Side-chain swaps in a minibinder against a DOMON domain-containing protein

The starting design, a 65-residue minibinder, lay with its N-terminal loop and first two helices against a DOMON domain-containing protein from Gemmatimonas groenlandica. All structures and binding effects here are predictions, not measurements, and may be mistaken.

Target: MPAATPAAPAADSGAVLALDGEGLRVFLQPSGAARLIAFGDARSVVVATVTRLRGGIQPEIAENLECRATVATWPTSGLQLWFTSDSADSAARFIGWSLGGRAPTDSTMPKLTTPSGIGLGSTRAALDSVYVARVARSSLGVEFSAGGLAGILATARPDAPIQNLWAGQVCLAR

Starting design: MSLFSFLSSAEEKEQLRKLFKFYLKLKKKLKNGGKNSVAFYYFYRYNREELEESGDPIFRRFFRR

This is the structural model for those sequences.
């Protein structure tokens, strides 16, 4: 579908959420304008925006005292947003996101990927086709970093799928 | 962290070439009536201007066609 209609000035009526190494990216429809939900943004704004883009489904919000963080979790997709856990809650800031290993149980929502199509289940070959990736073994397994993203591959083979994906500051048990 | 964080000068060129190849695949798919996924459409729109404005001489002749 090209944007070939010259007189299509209609205001954007929808949006697509995408993963990004500096936060989350929002593409407005139909214009294609891109906006960043950046690390450092206020928790209230980030949670409200993502909830709306995830079909209005409220996340489960919990404090993780050991990690000194507040985590908002959408259980059906496995998306987690990580925030600072300030005693003055009004100061909480977006610091990271993670996407878990289990496939979502509900396919009514679009898959979460980067704008280049990388998400859970993407192969190492697909990752390599769009990023200069560094891959090494760590206490977490076959770990990669690419374009501000980090994650775990099932194996080091080109056909191995991404099992976990994250960006920013995410508290991981290493 | 940006797309180029922790990359050498040579790796930055490689990263730009990878992005450019993906952009060309999207352009071809859109032009030939290929898959019209929202991600492909917006990646094409979002990245065309950024790639053209990068100023990297590797891409210069591709954008002048």
């Amino acid at each position: 579908m090209p944007a070939a209609t010259p007189a299509a000035p209609a205001a954007d009526s929808g949006a697509v959420l995408a993963l990004d190494g500096e936060g989350l990216r929002v593409f407005l429809q139909p214009s294609g304008a891109a906006r960043l939900i950046a690390f450092g943004d206020a928790r209230s704004v980030v949670v409200a925006t993502v909830t709306r883009l995830r079909g209005g489904i409220q996340p489960e919000i919990a404090e993780n005292l050991e990690c000194r963080a507040t985590v908002a979790t959408w259980p059906t997709s496995g998306l987690q947003l990580w925030f600072t856990s300030d005693s003055a809650d009004s100061a909480a800031r977006f610091i990271g996101w993670s996407l878990g290993g289990r496939a979502p149980t509900d396919s009514t929502m679009p898959k979460l990927t980067t704008p280049s199509g990388i998400g859970l289940g993407s192969t190492r070959a697909a990752l390599d086709s769009v990023y200069v990736a560094r891959v090494a073994r760590s206490s977490l397994g076959v770990e990669f970093s690419a374009g501000g993203l980090a994650g775990i591959l099932a194996t080091a083979r080109p056909d191995a799928p991404i099992q976990n994906l994250w960006a920013g500051q995410v508290c991981l048990a290493r | 962290m940006s797309l180029f964080s922790f990359l050498s000068s040579a790796e930055e060129k490689e990263q730009l070439r990878k992005l450019f190849k993906f952009y060309l695949k999207l352009k071809k798919k859109l032009k030939n009536g290929g898959k019209n996924s929202v991600a492909f459409y917006y990646f094409y729109r979002y990245n065309r201007e950024e790639l053209e404005e990068s100023g990297d001489p590797i891409f210069r002749r591709f954008f002048r066609r």

The binder's loop and first helix covered the target's Asp128 to Arg134, while its second helix rested against the target's Arg25, Phe27 and Gln29. Below, swapped residues always belong to the binder, and the residues they touched to the target.

The first mutant combined Ser2Ala, Ala39Tyr, Tyr41Leu and Tyr42Asn. Tyr42 had packed against Phe27 and Gln29, while the others made only glancing contacts. It ranked better and became the current lead. Ala2 met Glu22 and formed a backbone hydrogen bond with Gly148, Tyr39 reached Val16 and Pro110, and Asn42 kept Phe27. The wider footprint may explain the gain.

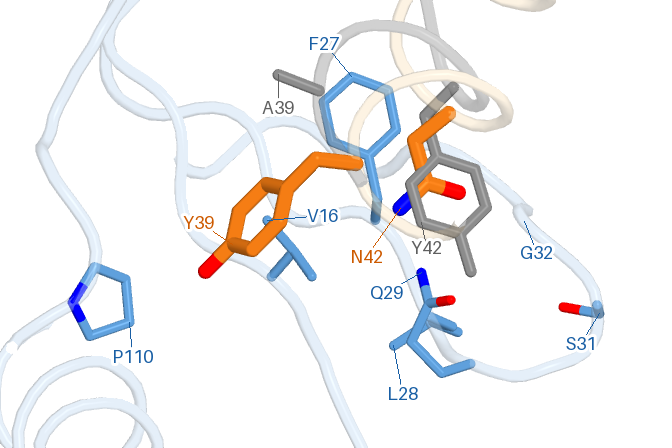
Tyr42Asn and Ala39Tyr near target Phe27, Gln29 and Val16, with old side chains gray, new ones orange and target residues blue. These views use one predicted model apiece and draw its polar contacts as dashes; the text counts only contacts that most of the models share.

Leu3Tyr, Lys18Phe, Phe22Tyr and Asn42Ser came next. Leu3 had touched Tyr131, Phe22 had met Ser116 and Val130, and Asn42 had met Phe27. Lys18 had lain along Ser129 to Val132, hydrogen bonding to the Asp128 backbone. Predicted binding was greatly reduced, and no reliable pose emerged. Phenylalanine cannot donate lysine's hydrogen bond, which was one possible cause.

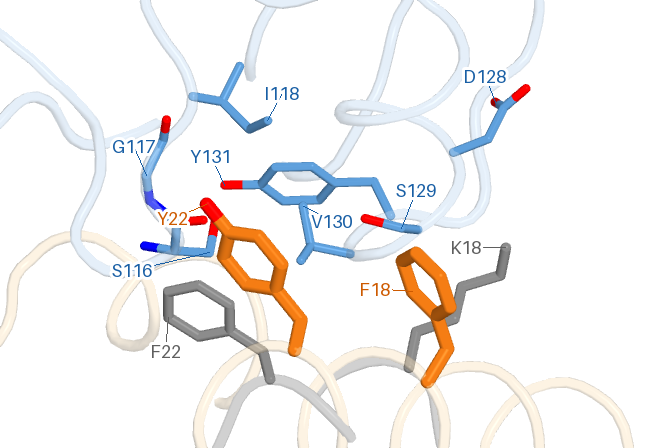
Lys18Phe and Phe22Tyr, overlaid on the earlier pose, near target Ser116 and Asp128 to Tyr131.

Glu11Arg and Tyr39Trp altered a salt bridge to Arg134 and a ring touching Val16 and Pro110. The pair was expected to hurt badly, and the binder could not be placed with confidence. Arginine would probably repel Arg134, though tryptophan's bulk may also have mattered.

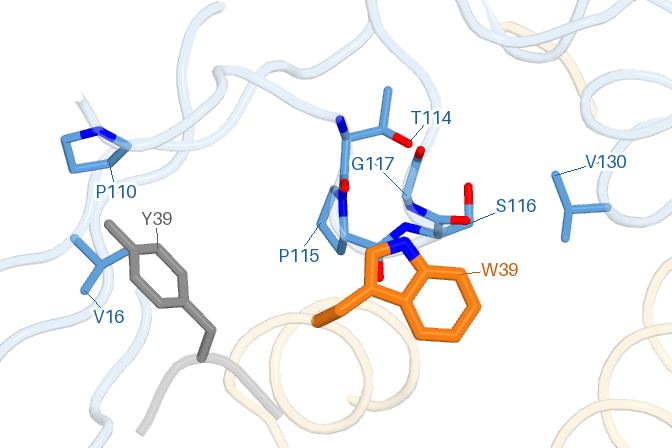
Tyr39Trp, overlaid on the earlier pose, near target Val16 and Pro110.

Phe6Gly and Glu50Lys replaced a loop residue whose backbone bonded to Arg134 and a glutamate with no lasting partner. Predicted binding was improved, making this the current lead. Gly6 only brushed Arg134, Lys50 found no steady contact, and the pose shifted, costing the second helix its hydrogen bonds to Ser31 and Arg25. These contacts did not explain the gain.

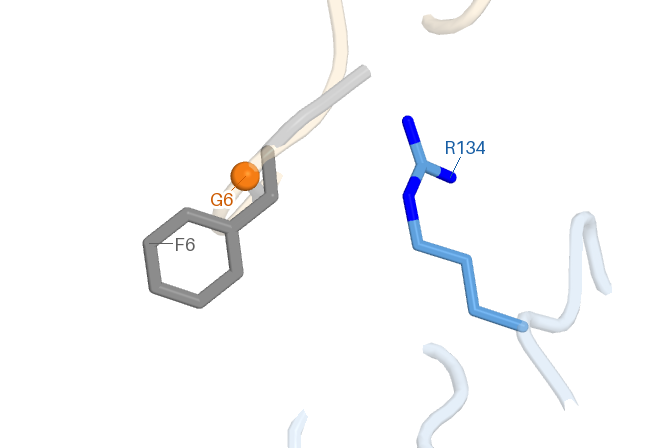
Phe6Gly beside target Arg134.

Leu7His, Lys18Gly, Leu19Trp and Phe22Met changed residues that had lined the stretch from Asp128 to Val132, Leu19 only lightly. The mutant ranked far worse, with no dependable pose. Glycine would remove Lys18's side-chain contacts and might loosen the helix.

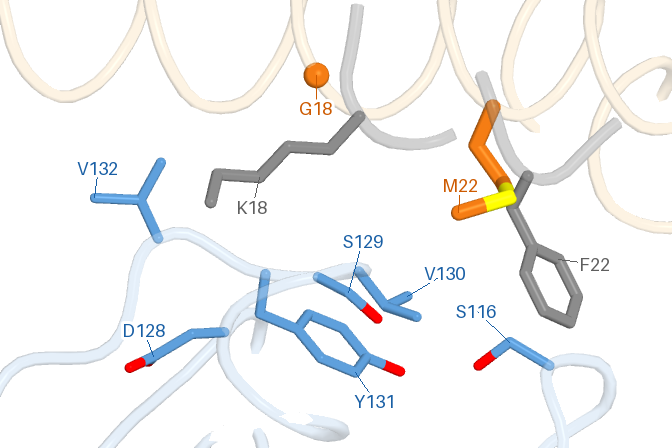
Lys18Gly and Phe22Met near target Ser116 and Asp128 to Val132.

Lys18Asn was joined by Asn36Ile, Val38Tyr and Phe43Lys. Lys18 had bonded to Asp128, Asn36 was free, Val38 grazed Ser31 and Gly32, and Phe43 packed against Pro115. The set was predicted to diminish binding sharply. Its placement was uncertain, but asparagine may have been too short, or lysine a poor partner for proline.

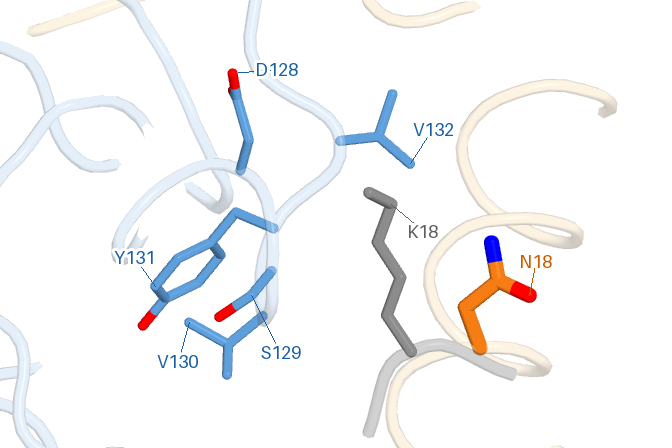
Lys18Asn, overlaid on the earlier pose, near target Asp128 to Val132.

Ala2Leu, Leu3Val, Lys18Gln and Phe22Asp followed. Ala2 had nestled by Gly21, Glu22 and Gly148, Leu3 against Tyr131, and the other two around Val130. Predicted binding was much reduced, with no convincing pose. Besides the loss of lysine, a charged aspartate beside Val130 may have been costly.

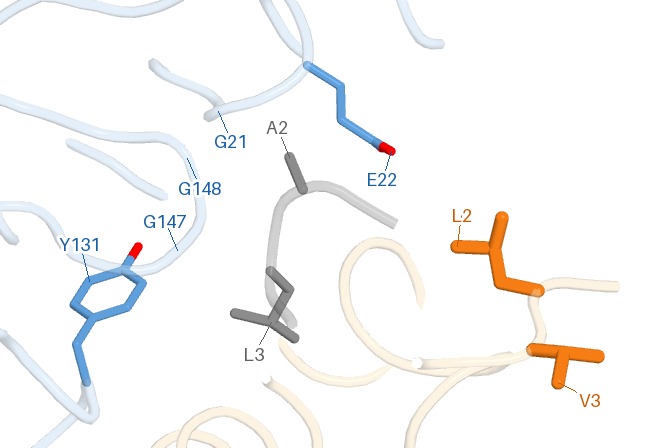
Ala2Leu and Leu3Val, overlaid on the earlier pose, near target Glu22, Tyr131 and Gly148.

Another mutant carried Leu3Glu, Glu14Ile, Lys18Gln and Leu19Asp, at positions facing Val130, Tyr131 and Val132. It ranked far worse and found no reliable placement. Acids plausibly suited this largely nonpolar patch poorly. Lys18 again looked important, though it was never swapped alone.

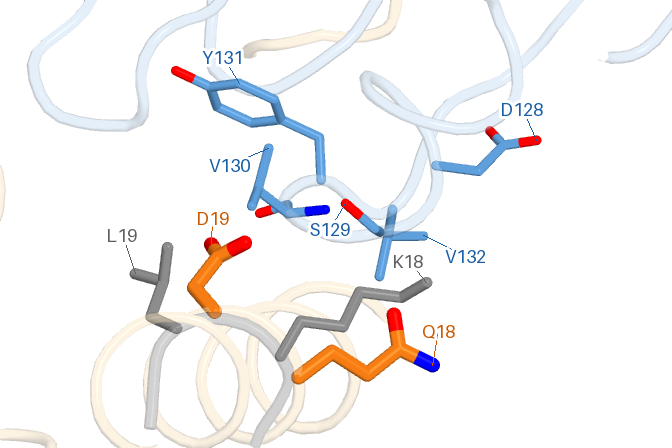
Lys18Gln and Leu19Asp, overlaid on the earlier pose, near target Asp128 to Val132.

Leu3Asn, Glu11Val, Asn36Ser and Tyr39Ser were then combined. Leu3 had touched Tyr131, Glu11 had paired with Arg134, and Asn36 had no partner. Tyr39 by now packed against Val16 and Phe27 and bonded to Gln29. The swaps were expected to hurt greatly, and the pose was unresolved. Losing both a salt bridge and a ring was a likely cause.

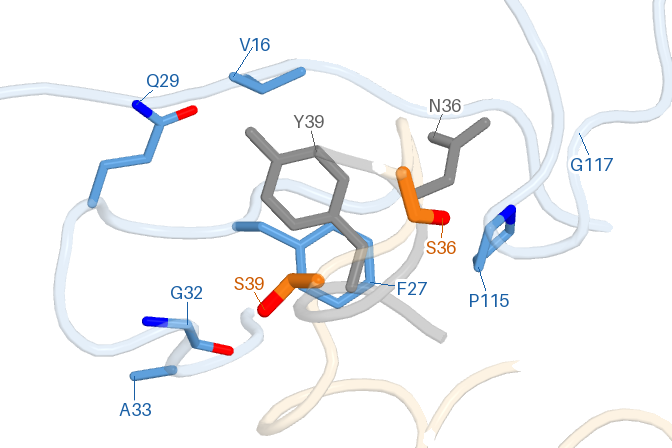
Tyr39Ser and Asn36Ser, overlaid on the earlier pose, near target Val16, Phe27 and Gln29.

Phe22His, Val38Gln, Phe43Tyr and Arg45Asn came together. Phe22 had packed against Ser116 and Val130, and Phe43 against Pro115, while Val38 and Arg45 held little or nothing. This mutant was predicted to boost binding substantially and became the current lead. His22, Gln38 and Asn45 hydrogen bonded to the backbone of Ser129, Pro30 and Gly32, respectively, and Tyr43 covered Pro115 and Ser116. Elsewhere, the binder's Tyr39 bonded to the Ser116 backbone and its Glu49 formed a salt bridge with Arg25. Pairing polar side chains with exposed target backbone probably helped, although no single swap could be credited.

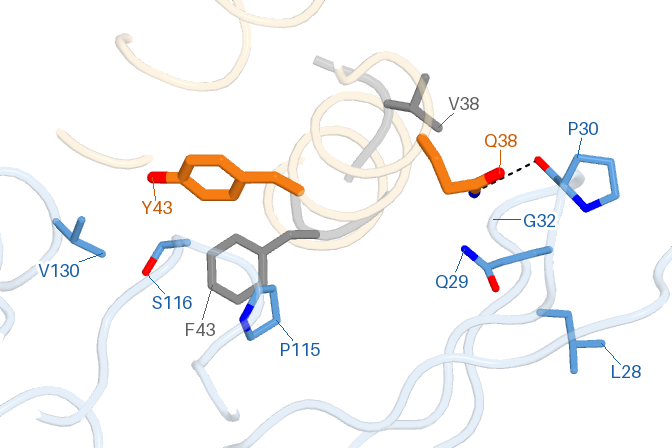
Val38Gln and Phe43Tyr near target Gln29, Pro30, Pro115 and Ser116, with the old binder overlaid on the new pose.

Gln38Leu, Asn42Tyr, Asn47Val and Arg64Lys changed the residue bonded to Pro30, a Phe27 contact and two unengaged positions. The mutant ranked far worse. Tyr42 gained Val16, Gly32 and a bond to Gln29, but Leu38 only skimmed Gln29 and Pro30. The added contacts apparently could not offset the lost backbone bond.

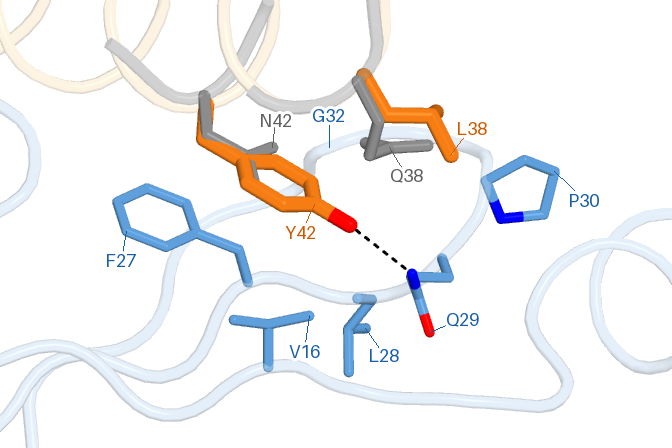
Asn42Tyr and Gln38Leu near target Val16, Phe27, Gln29 and Pro30.

Gln38Leu and Asn42Tyr were retried at those sites with Asn36Asp, at a free position, and Tyr43Phe, at the contact with Pro115 and Ser116. Predicted binding was greatly reduced. Leu38 again lacked the Pro30 bond, Phe43 lost steady contact, and the links to Ser129 and Arg25 from the binder's His22 and Glu49 disappeared. Glutamine's amide and tyrosine's hydroxyl may both have steadied the pose.

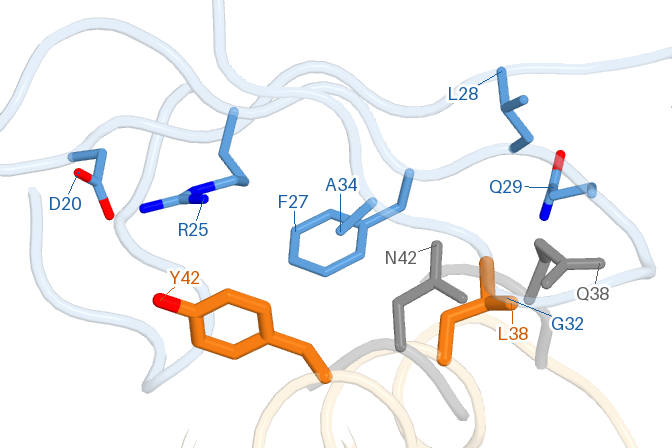
Asn42Tyr and Gln38Leu near target Phe27 and Gln29, with the old binder overlaid on the new pose.

Lys28Glu and Asn36Ser replaced residues with no steady hold on the target. The mutant ranked worse. Neither new side chain engaged the target, so contacts offered no explanation.

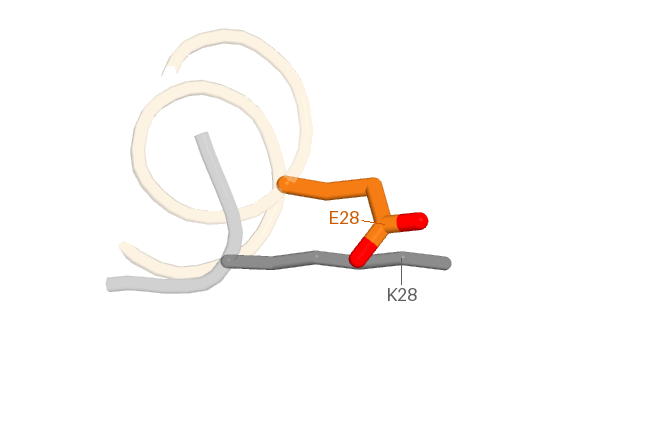
Lys28Glu, with no target residue near enough to draw.

Ala2His, Gln38Tyr, Tyr43Trp and Tyr46Phe altered contacts with Glu22, Pro30, Ser116 and Arg25, respectively. They were expected to hurt considerably. His2 kept the backbone bonds, but Tyr38 lost the Pro30 bond, Trp43 traded Ser116 for Phe27, and Phe46 left Pro115. The bonds to Ser129 and Gly32 also vanished, suggesting that the larger rings disturbed the polar fit.

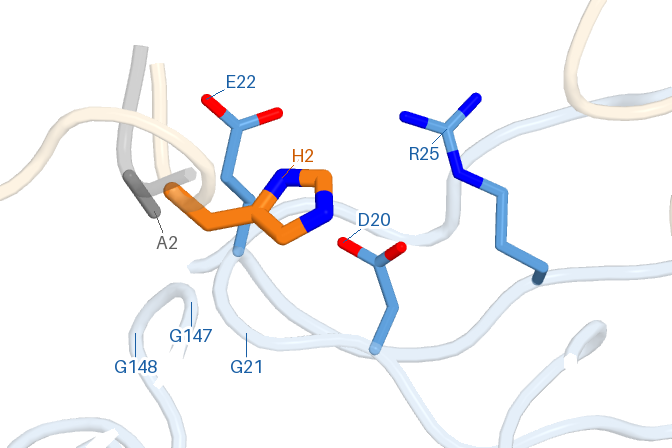
Ala2His near target Gly21, Glu22 and Gly148.

Ala10Glu and Lys28Glu changed first-helix positions lacking steady target contact. Predicted binding was sharply reduced. Both glutamates stayed unengaged, and the contacts did not account for the drop.

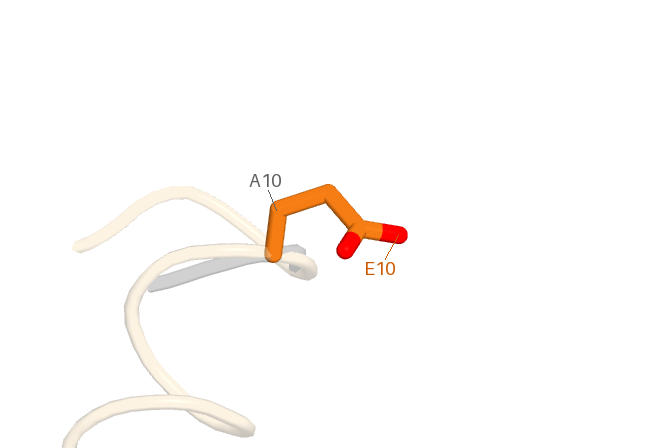
Ala10Glu, with no target residue near enough to draw.

Lys28Glu was also paired with Phe62Tyr, in the third helix, where neither old residue held the target. Predicted binding was essentially unchanged, and the current lead stayed. Neither replacement made lasting contact. Lys28Glu thus seemed tolerable in some combinations, and could not simply be blamed for the earlier losses.

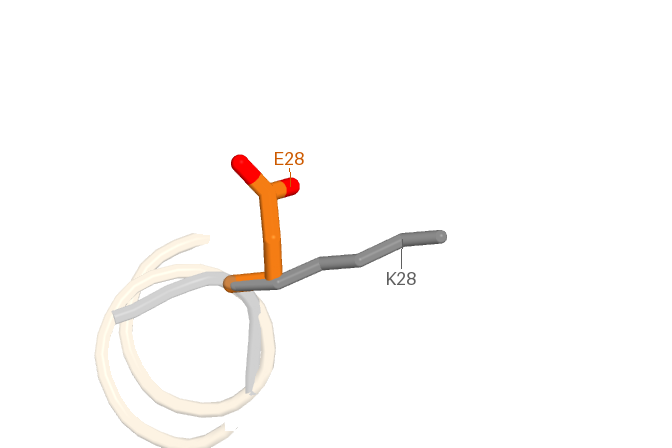
Lys28Glu, with no target residue close enough to show.

The best design overall, ranking far better than the start and with a confidently modelled interface, carried Ser2Ala, Phe6Gly, Phe22His, Val38Gln, Ala39Tyr, Tyr41Leu, Tyr42Asn, Phe43Tyr, Arg45Asn and Glu50Lys.

Final design: MALFSGLSSAEEKEQLRKLFKHYLKLKKKLKNGGKNSQYFLNYYNYNREKLEESGDPIFRRFFRR

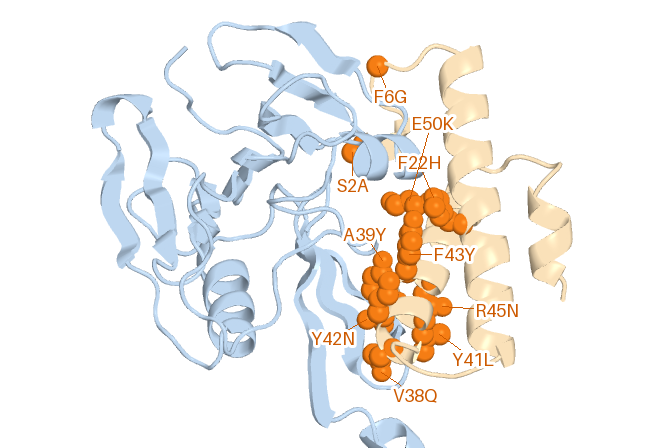
The final complex, with the target pale blue, the binder pale orange and side chains differing from the start as orange spheres.

The predictions favored a binder that covered the target's Tyr131 and Val132 with Leu3, Leu7 and the stems of Glu14 and Lys18, and that bonded to exposed target backbone through Ala2's main chain and the side chains of Gln15, Lys18, His22, Gln38, Tyr39 and Asn45. They also favored binder Tyr43 and Tyr46 against the target's Pro115, and a compact Asn42 beside its Phe27. Binder Glu11 and Glu49 complemented the target's Arg134 and Arg25, while Lys50 ultimately paired with the target's Glu22, albeit close to the like-charged Arg25. Because swaps came in groups, these preferences remained inferences. The changes to avoid appeared to be replacing Lys18, removing the acid at position 11, and exchanging Gln38 for leucine or tyrosine, which forfeited its backbone hydrogen bond.